Mutations in a minibinder designed against a bacterial cupin type-2 domain-containing protein

The target is a bacterial cupin type-2 domain-containing protein, and the sequence used may represent a single domain of it.

Target sequence: MSDHHRDDQDDAWHRPLRHVRAADLSGDTGQTRGMTRREAVSERTVGSQRLWMGQTHVAPRTSSGDHHHGDSETAIHVLRGRPVFVFARDGEEVRLATEPGDYVFVPPFTPHREENPTDEEAVVVIARSSQEAIVVNLPGLT

Starting minibinder sequence: SEAEELLSEYFVEFDKQVQALLAAPDFTPKKVQKEGLKIMKKLKKEFHEASGGHEKLTAIFEREAKRYIPRFIKLKLQ

The two are predicted to dock like this:
Amino acid sequence: MSDHHRDDQDDAWHRPLRHVRAADLSGDTGQTRGMTRREAVSERTVGSQRLWMGQTHVAPRTSSGDHHHGDSETAIHVLRGRPVFVFARDGEEVRLATEPGDYVFVPPFTPHREENPTDEEAVVVIARSSQEAIVVNLPGLT
Amino acid sequence: SEAEELLSEYFVEFDKQVQALLAAPDFTPKKVQKEGLKIMKKLKKEFHEASGGHEKLTAIFEREAKRYIPRFIKLKLQ
């Protein structure tokens, strides 16, 4: 049966799917104060060229600085906790309070920050359009 | 790292100067494109020297600055 099929390795259309198990996510990502990131889908792990995906564990009472990610698009899915995402509109801060199951999209070059204002850990899944973790720190949102 | 902080400072300065071009009463897309690239080249050189010749971050600055200009021209015109 299998002997008269061509080997799928000779056909560029038949590359294997790559499976990253939750148990295999490394907890050994560089730690920013109160935020730990675990890589899942990336050039290093599965050979992706554009997509990067991982998750961030945000300690209680933790806030990032104001920043943007350059031309990268970022999508965020809230797995646990109630993180708040803050941006500026019409010169004022706008706070997006979230809960598990919510999604947030961060456009290119958009100033924002994330906060975990609660006493419980927050966990978010991050997807971004570049392999590089581009962070441009800003003096403020406005 | 120190070089990454410096990159942020240079990008903030780049953004400031290009936003001034976009806000000018004589704004045109061609003028912002031309003058924005001149600003980018000047700041790229200054960053490269100030960072001790950091090639990877210099390339990131150039790439991101080049993408910034047409995007904000488009947003201004909307």

All structures and binding outcomes described here come from computational models, and none is an experimental measurement.

Trial 1 makes the mutation Tyr68→Met in the starting design, which serves as the initial reference, and predicted binding is much weaker. Binder Tyr68 lies on the third helix and rests against Phe109 in a target loop. With methionine in its place, the model cannot settle on a reliable arrangement of the complex. Methionine is hydrophobic but flexible, and it probably makes a poor substitute for a flat, rigid ring against the target's phenylalanine. The mutation is discarded.

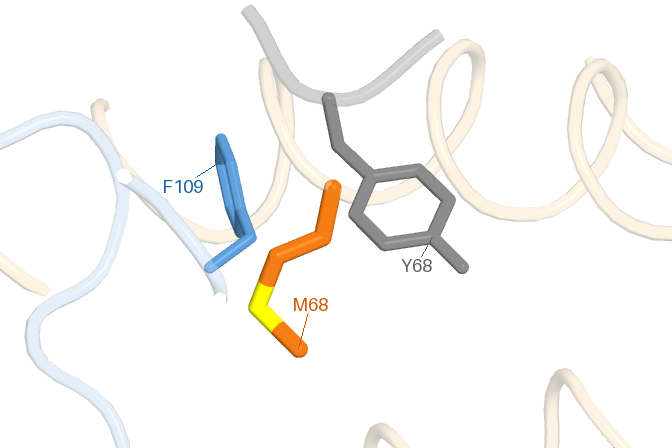
Binder Tyr68→Met beside target Phe109, with the old side chain in gray, the new one in orange and the target in blue. Only one of the repeated predictions is pictured each time, with dashes for its possible hydrogen bonds; the text goes by what most predictions agree on, which may be fewer bonds.

Trial 2 combines Tyr68→Phe + Arg71→Met, and computed binding goes down sharply. In the reference, binder Tyr68 touches target Phe109, while binder Arg71, one turn further along the helix, lies against target Pro108 and Phe109 and forms a salt bridge with target Asp71. The variant keeps a ring at position 68 but gives up both the hydroxyl there and the positive charge at position 71. Its placement on the target is too uncertain for new contacts to be read. Either mutation could be responsible, and neither is kept.

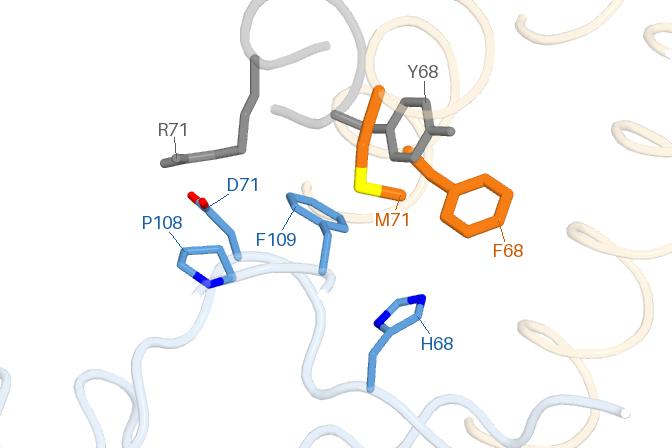
Binder Tyr68→Phe + Arg71→Met, shown with target His68, Asp71, Pro108 and Phe109.

Trial 3 introduces Asp15→Glu, which is predicted to bind far better. Binder Asp15, on the first helix, has no consistent contact with the target, whereas Glu15 forms a hydrogen bond with target His68. The two side chains carry the same charge and differ by one methylene group, so the likely explanation is reach: the longer one can bring its carboxylate up to the histidine ring. This variant becomes the reference.

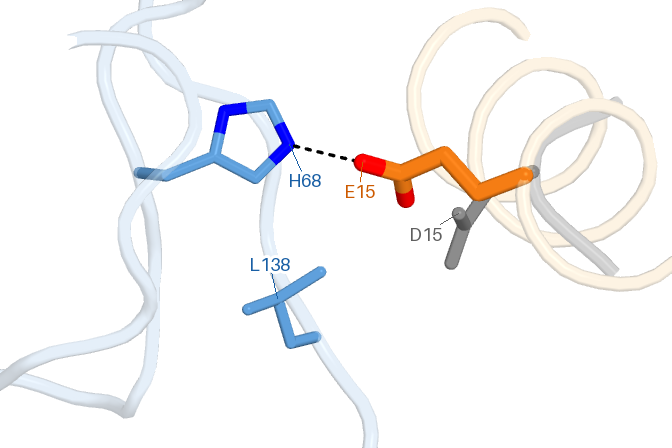
Binder Asp15→Glu, shown with target His68 and Leu138.

Trial 4 tests Glu64→Lys, and the result is a large predicted loss. Binder Glu64, on the third helix, makes a hydrogen bond to the backbone of target Asp71 and sits against target Ile134. The lysine variant yields no dependable model of the complex. A positive charge might seem well suited to a region containing target Asp71 and Glu132, but the lysine amine can only donate hydrogen bonds and sits at the end of a longer chain. It may therefore be unable to reproduce the backbone interaction. Glu64 stays in the reference.

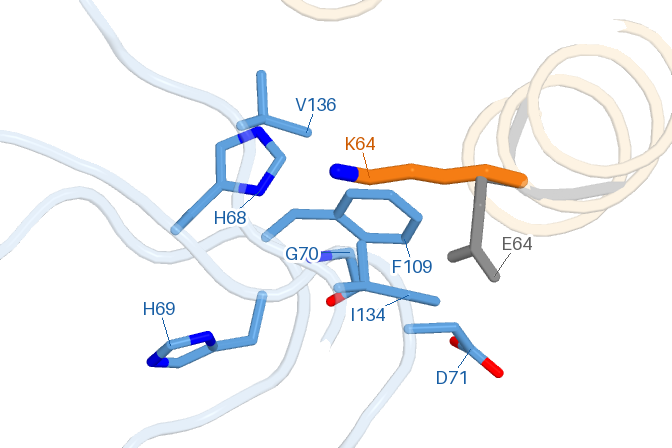
Binder Glu64→Lys, with the variant laid onto the reference pose near target Gly70, Asp71 and Ile134, among other residues.

In trial 5, Arg67→Tyr leaves computed binding about the same. Binder Arg67, also on the third helix, lies against target Asp71 and forms a salt bridge with it. Tyr67 gives up the charge pair but still touches Asp71 and also reaches target Phe109. The added contact may offset the lost salt bridge, or the bridge may contribute little to begin with, as is common for ion pairs exposed to water. The reference keeps its arginine.

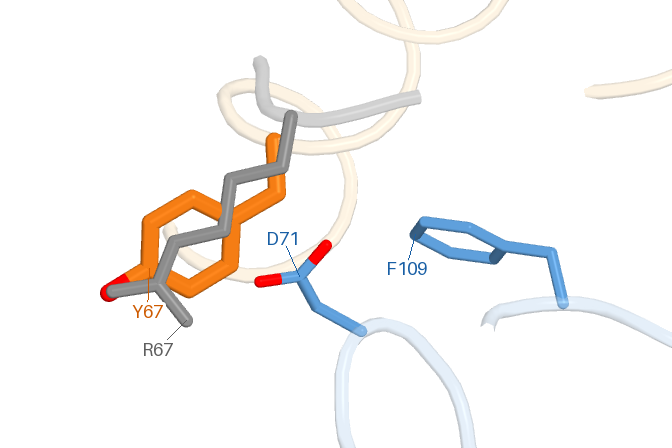
Binder Arg67→Tyr, shown with target Asp71 and Phe109.

Trial 6 makes the mutation Pro29→Ala, with essentially no change in predicted binding. Position 29 belongs to the binder's second helix, and neither proline nor alanine there engages the target consistently. The swap relaxes a constraint on the binder's backbone, but this appears to matter little to the interface. It is not carried forward.

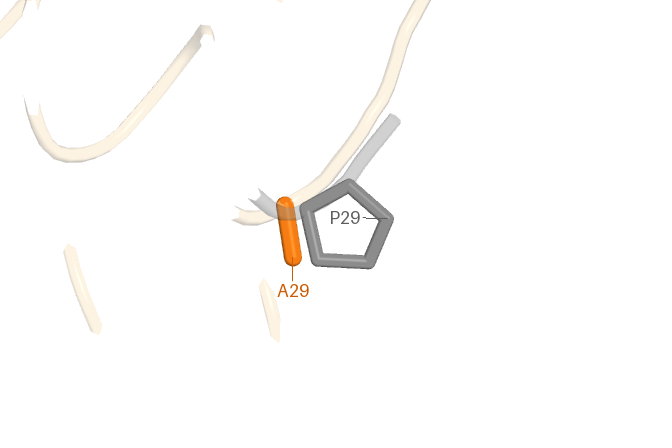
Binder Pro29→Ala, with no target residue near enough to be drawn.

Trial 7 introduces Phe72→Pro, which is predicted to destabilize the complex severely. Binder Phe72 joins Tyr68 and Arg71 of the third helix in contacting target Phe109, and the proline variant cannot be positioned on the target with confidence. Proline removes the aromatic ring, and it also lacks the backbone amide hydrogen needed to continue the hydrogen bonding of a helix. Lost packing and a distorted helix are both plausible causes, and this trial does not separate them. Phe72 is retained.

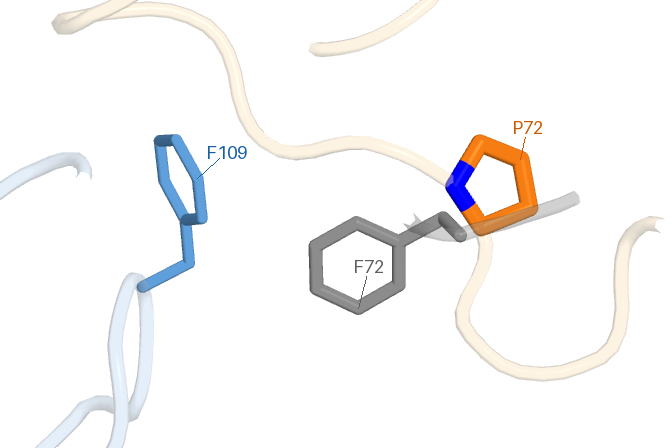
Binder Phe72→Pro, shown with target Phe109.

Trial 8 tests Val12→Ala, and the variant is predicted to bind much worse. Binder Val12, on the first helix, nestles against target Pro139, whereas Ala12 makes no lasting contact with the target. Binder Glu15 picks up a packing contact with target His68, but this evidently does not compensate. The branched valine side chain probably fills a small nonpolar space beside the proline ring that a lone methyl group leaves open. The reference is unchanged.

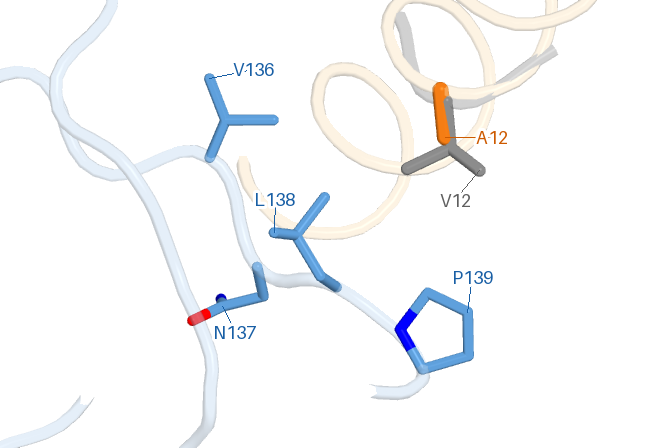
Binder Val12→Ala, shown with target Val136, Asn137, Leu138 and Pro139.

In trial 9, Glu64→Gln makes predicted binding stronger. Like the glutamate, binder Gln64 hydrogen bonds to the backbone of target Asp71 and touches target Ile134. It also packs against target Gly70 and forms a hydrogen bond with target Glu132, while on the first helix binder Ser8 gains a hydrogen bond to the backbone of target Val135. Glutamine keeps the shape of glutamate, removes a negative charge from an acidic neighborhood and can both donate and accept hydrogen bonds. Taken with the lysine of trial 4, this suggests that the site responds to side-chain length and hydrogen-bond geometry more than to simple charge attraction. The variant, carrying Glu15 and Gln64, becomes the reference.

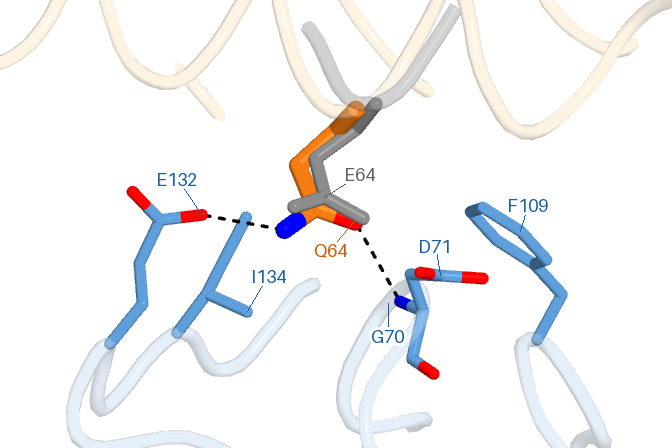
Binder Glu64→Gln, shown with target Gly70, Asp71, Phe109, Glu132 and Ile134.

Trial 10 combines Phe11→Leu + Arg67→Ser, giving a large predicted loss. In the reference, binder Phe11 extends from the first helix to touch target His68, Phe109 and Val136, and binder Arg67 pairs with target Asp71. No trustworthy bound structure emerges for the variant. Since position 67 tolerates the loss of its charge in trial 5, suspicion falls on the leucine, which may be too small to span separate target loops as the ring does. Neither mutation is tested alone, however, so this remains an inference. Both are dropped.

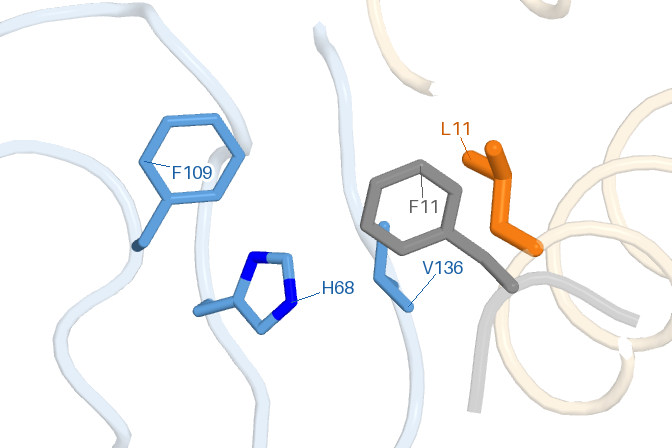
Binder Phe11→Leu, shown with target His68, Phe109 and Val136.

Trial 11 pairs Ser8→Ala + Ile60→Lys, and computed binding goes down steeply. In the reference, binder Ser8 hydrogen bonds to the backbone of target Val135 and Asn137 and fits against Val136 and Asn137. Binder Ile60, on the third helix, rests on target Glu132 and Ile134. Alanine removes a hydroxyl from beside the target backbone, and lysine puts a charge where a branched hydrophobic side chain meets the target's isoleucine. Either could be costly, and the modelled complex is too uncertain to tell which. The reference keeps Ser8 and Ile60.

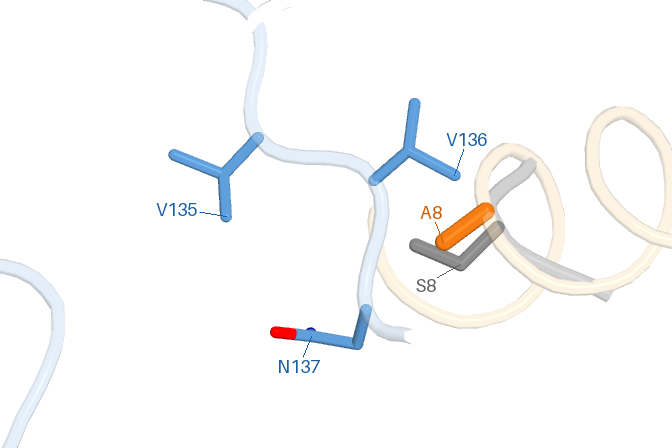
Binder Ser8→Ala, with the variant laid onto the reference pose beside target Val135, Val136 and Asn137.

Trial 12 makes the mutation Glu15→His, and predicted binding is far weaker. Binder Glu15 supplies the hydrogen bond to target His68, and with histidine in its place the model finds no convincing way to seat the binder. Histidine can form hydrogen bonds, but it is bulkier and less flexible than glutamate and lacks the negative charge. Together with the result for aspartate, this suggests that the position needs both a carboxylate and enough length to deliver it. Glu15 is retained.

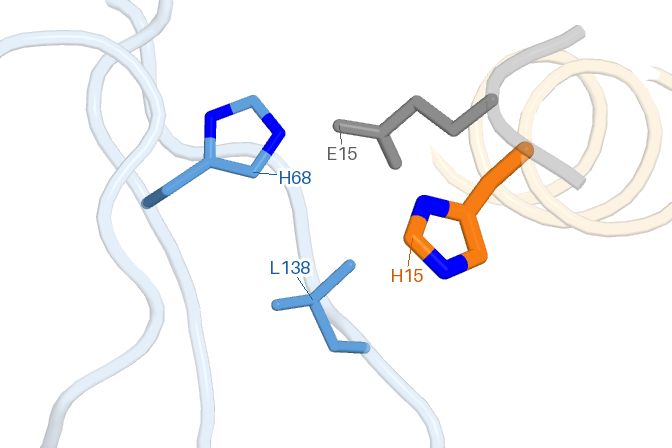
Binder Glu15→His, shown with target His68 and Leu138.

Trial 13 introduces Ser8→His, which is predicted to destabilize the complex substantially. Binder His8 keeps the hydrogen bond to the backbone of target Val135, packs along Val135, Val136 and Asn137, and hydrogen bonds to Asn137, although the serine's bond to the backbone of that residue is gone. Elsewhere, binder Ile60 loses its contact with target Ile134. The local contacts look favorable and do not readily explain so large a drop. One possibility is that the bigger ring holds the target loop away from the binder and loosens the neighboring fit. The mutation is not adopted.

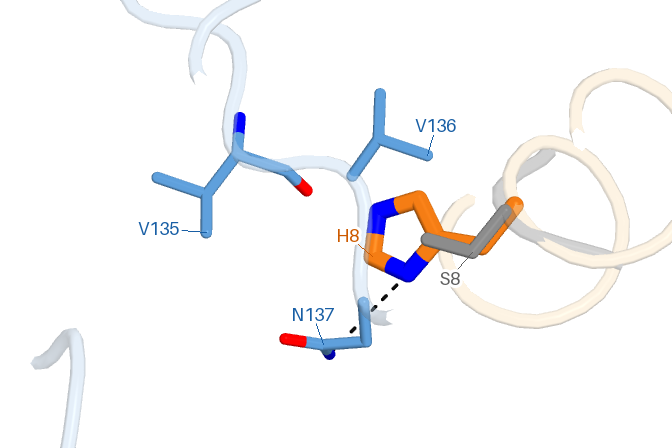
Binder Ser8→His, shown with target Val135, Val136 and Asn137.

Trial 14 tests Ser8→Ala + Arg63→Ser, and the variant is predicted to bind far worse. In the reference, binder Ser8 bonds to the target backbone at Val135 and Asn137, and binder Arg63, on the third helix, forms a salt bridge with target Glu132. The variant lacks both the hydroxyl at position 8 and the charge at position 63, and its bound orientation is unresolved. Alanine at position 8 also accompanies the loss in trial 11, which is consistent with a role for the hydroxyl, but in each case a second mutation could be the cause. Neither mutation is carried forward.

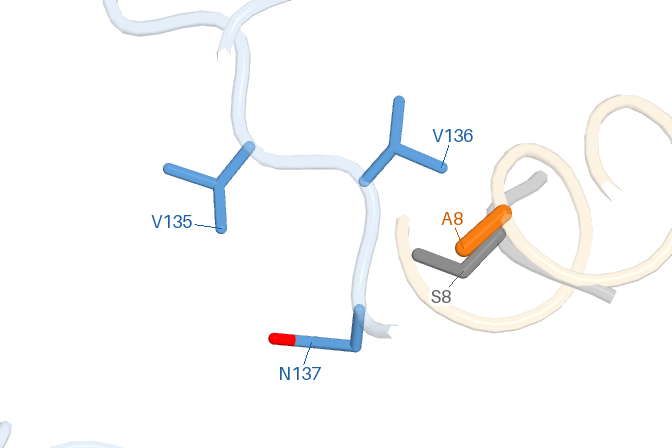
Binder Ser8→Ala, shown with target Val135, Val136 and Asn137.

In trial 15, Arg67→Ala leaves predicted binding roughly level. Binder Ala67 cannot form the salt bridge with target Asp71, but it still touches that residue and also contacts target Phe109. Binder Arg71, which is not paired with target Asp71 in the current reference, forms a salt bridge with it in the variant and may be standing in for the missing arginine. Since tyrosine and alanine are both tolerated, position 67 appears to demand neither a charge nor a particular size. The reference still keeps Arg67.

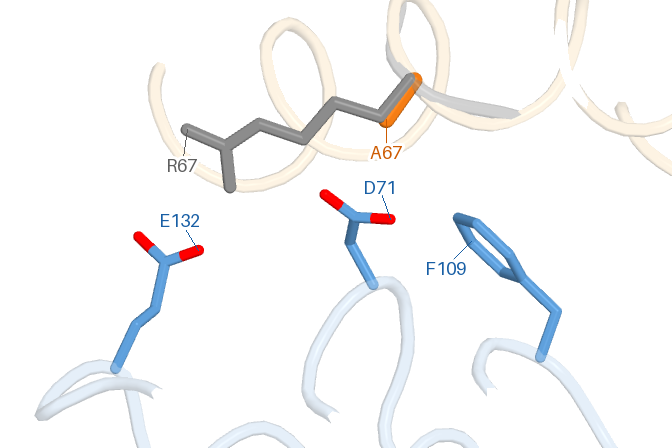
Binder Arg67→Ala, shown with target Asp71, Phe109 and Glu132.

Trial 16 combines His48→Phe + Arg71→Tyr, and computed binding goes up. Position 48, on the binder's second helix, makes no persistent target contact with either side chain. Binder Tyr71 lies against target Pro108 and Phe109, as the arginine does in the reference, and binder Ser8 loses its hydrogen bond to the backbone of target Val135. The contacts alone do not account for the gain. An aromatic ring may suit the proline and phenylalanine surfaces better than a flexible charged chain, or Phe48 may steady the binder's own fold, and the two mutations are not tested separately. Both are adopted into the reference.

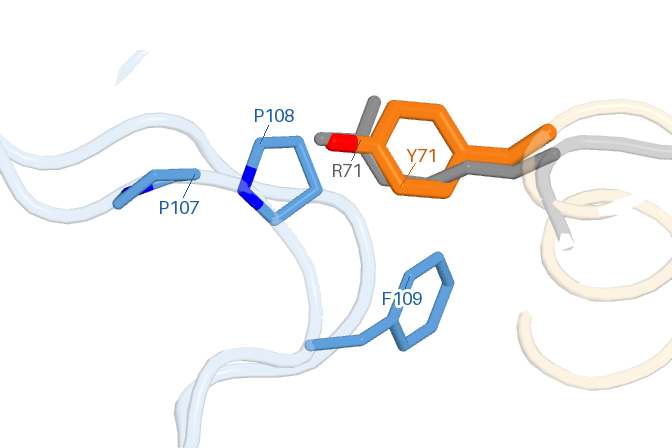
Binder Arg71→Tyr, shown with target Pro107, Pro108 and Phe109.

The best design overall is that of trial 16, which differs from the start by Asp15→Glu + His48→Phe + Glu64→Gln + Arg71→Tyr. It is predicted to bind far better than the starting design, and its interface is modelled with confidence.

Final minibinder sequence: SEAEELLSEYFVEFEKQVQALLAAPDFTPKKVQKEGLKIMKKLKKEFFEASGGHEKLTAIFERQAKRYIPYFIKLKLQ

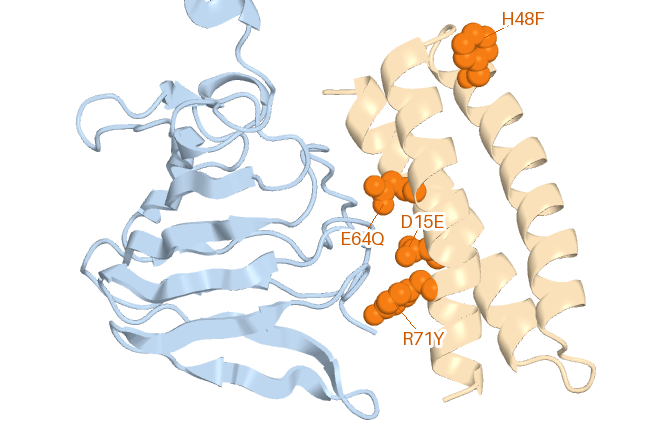
The whole final complex, with the target in pale blue, the binder in pale orange and the side chains that differ from the start as orange spheres.

Against this target, the predictions favor a binder whose first and third helices meet a patch of loops with aromatic packing and accurately placed polar groups. Target Phe109 is the center of the packing, surrounded by binder Phe11, Tyr68, Tyr71 and Phe72. The evidence for keeping rings is most direct at positions 68 and 72, since the mutations at 11 and 71 come only in pairs. On the first helix, the favored residues are a small serine at position 8 against the backbone of target Asn137, a valine at 12 against target Leu138 and Pro139, and a glutamate at 15 that reaches target His68. Binder Glu5 also hydrogen bonds to target Asn137, although it is never varied.

On the third helix, the predictions favor a neutral amide at position 64 that bonds to both the backbone of target Asp71 and target Glu132. Binder Ile60, against target Ile134, and Arg63, paired with target Glu132, are sensible to keep, though neither is mutated alone. Position 67 is permissive despite its salt bridge, and position 29 accepts alanine. The predictions disfavor histidine at 8 or 15, the shorter aspartate at 15, alanine at 12, lysine at 64, methionine at 68 and proline at 72.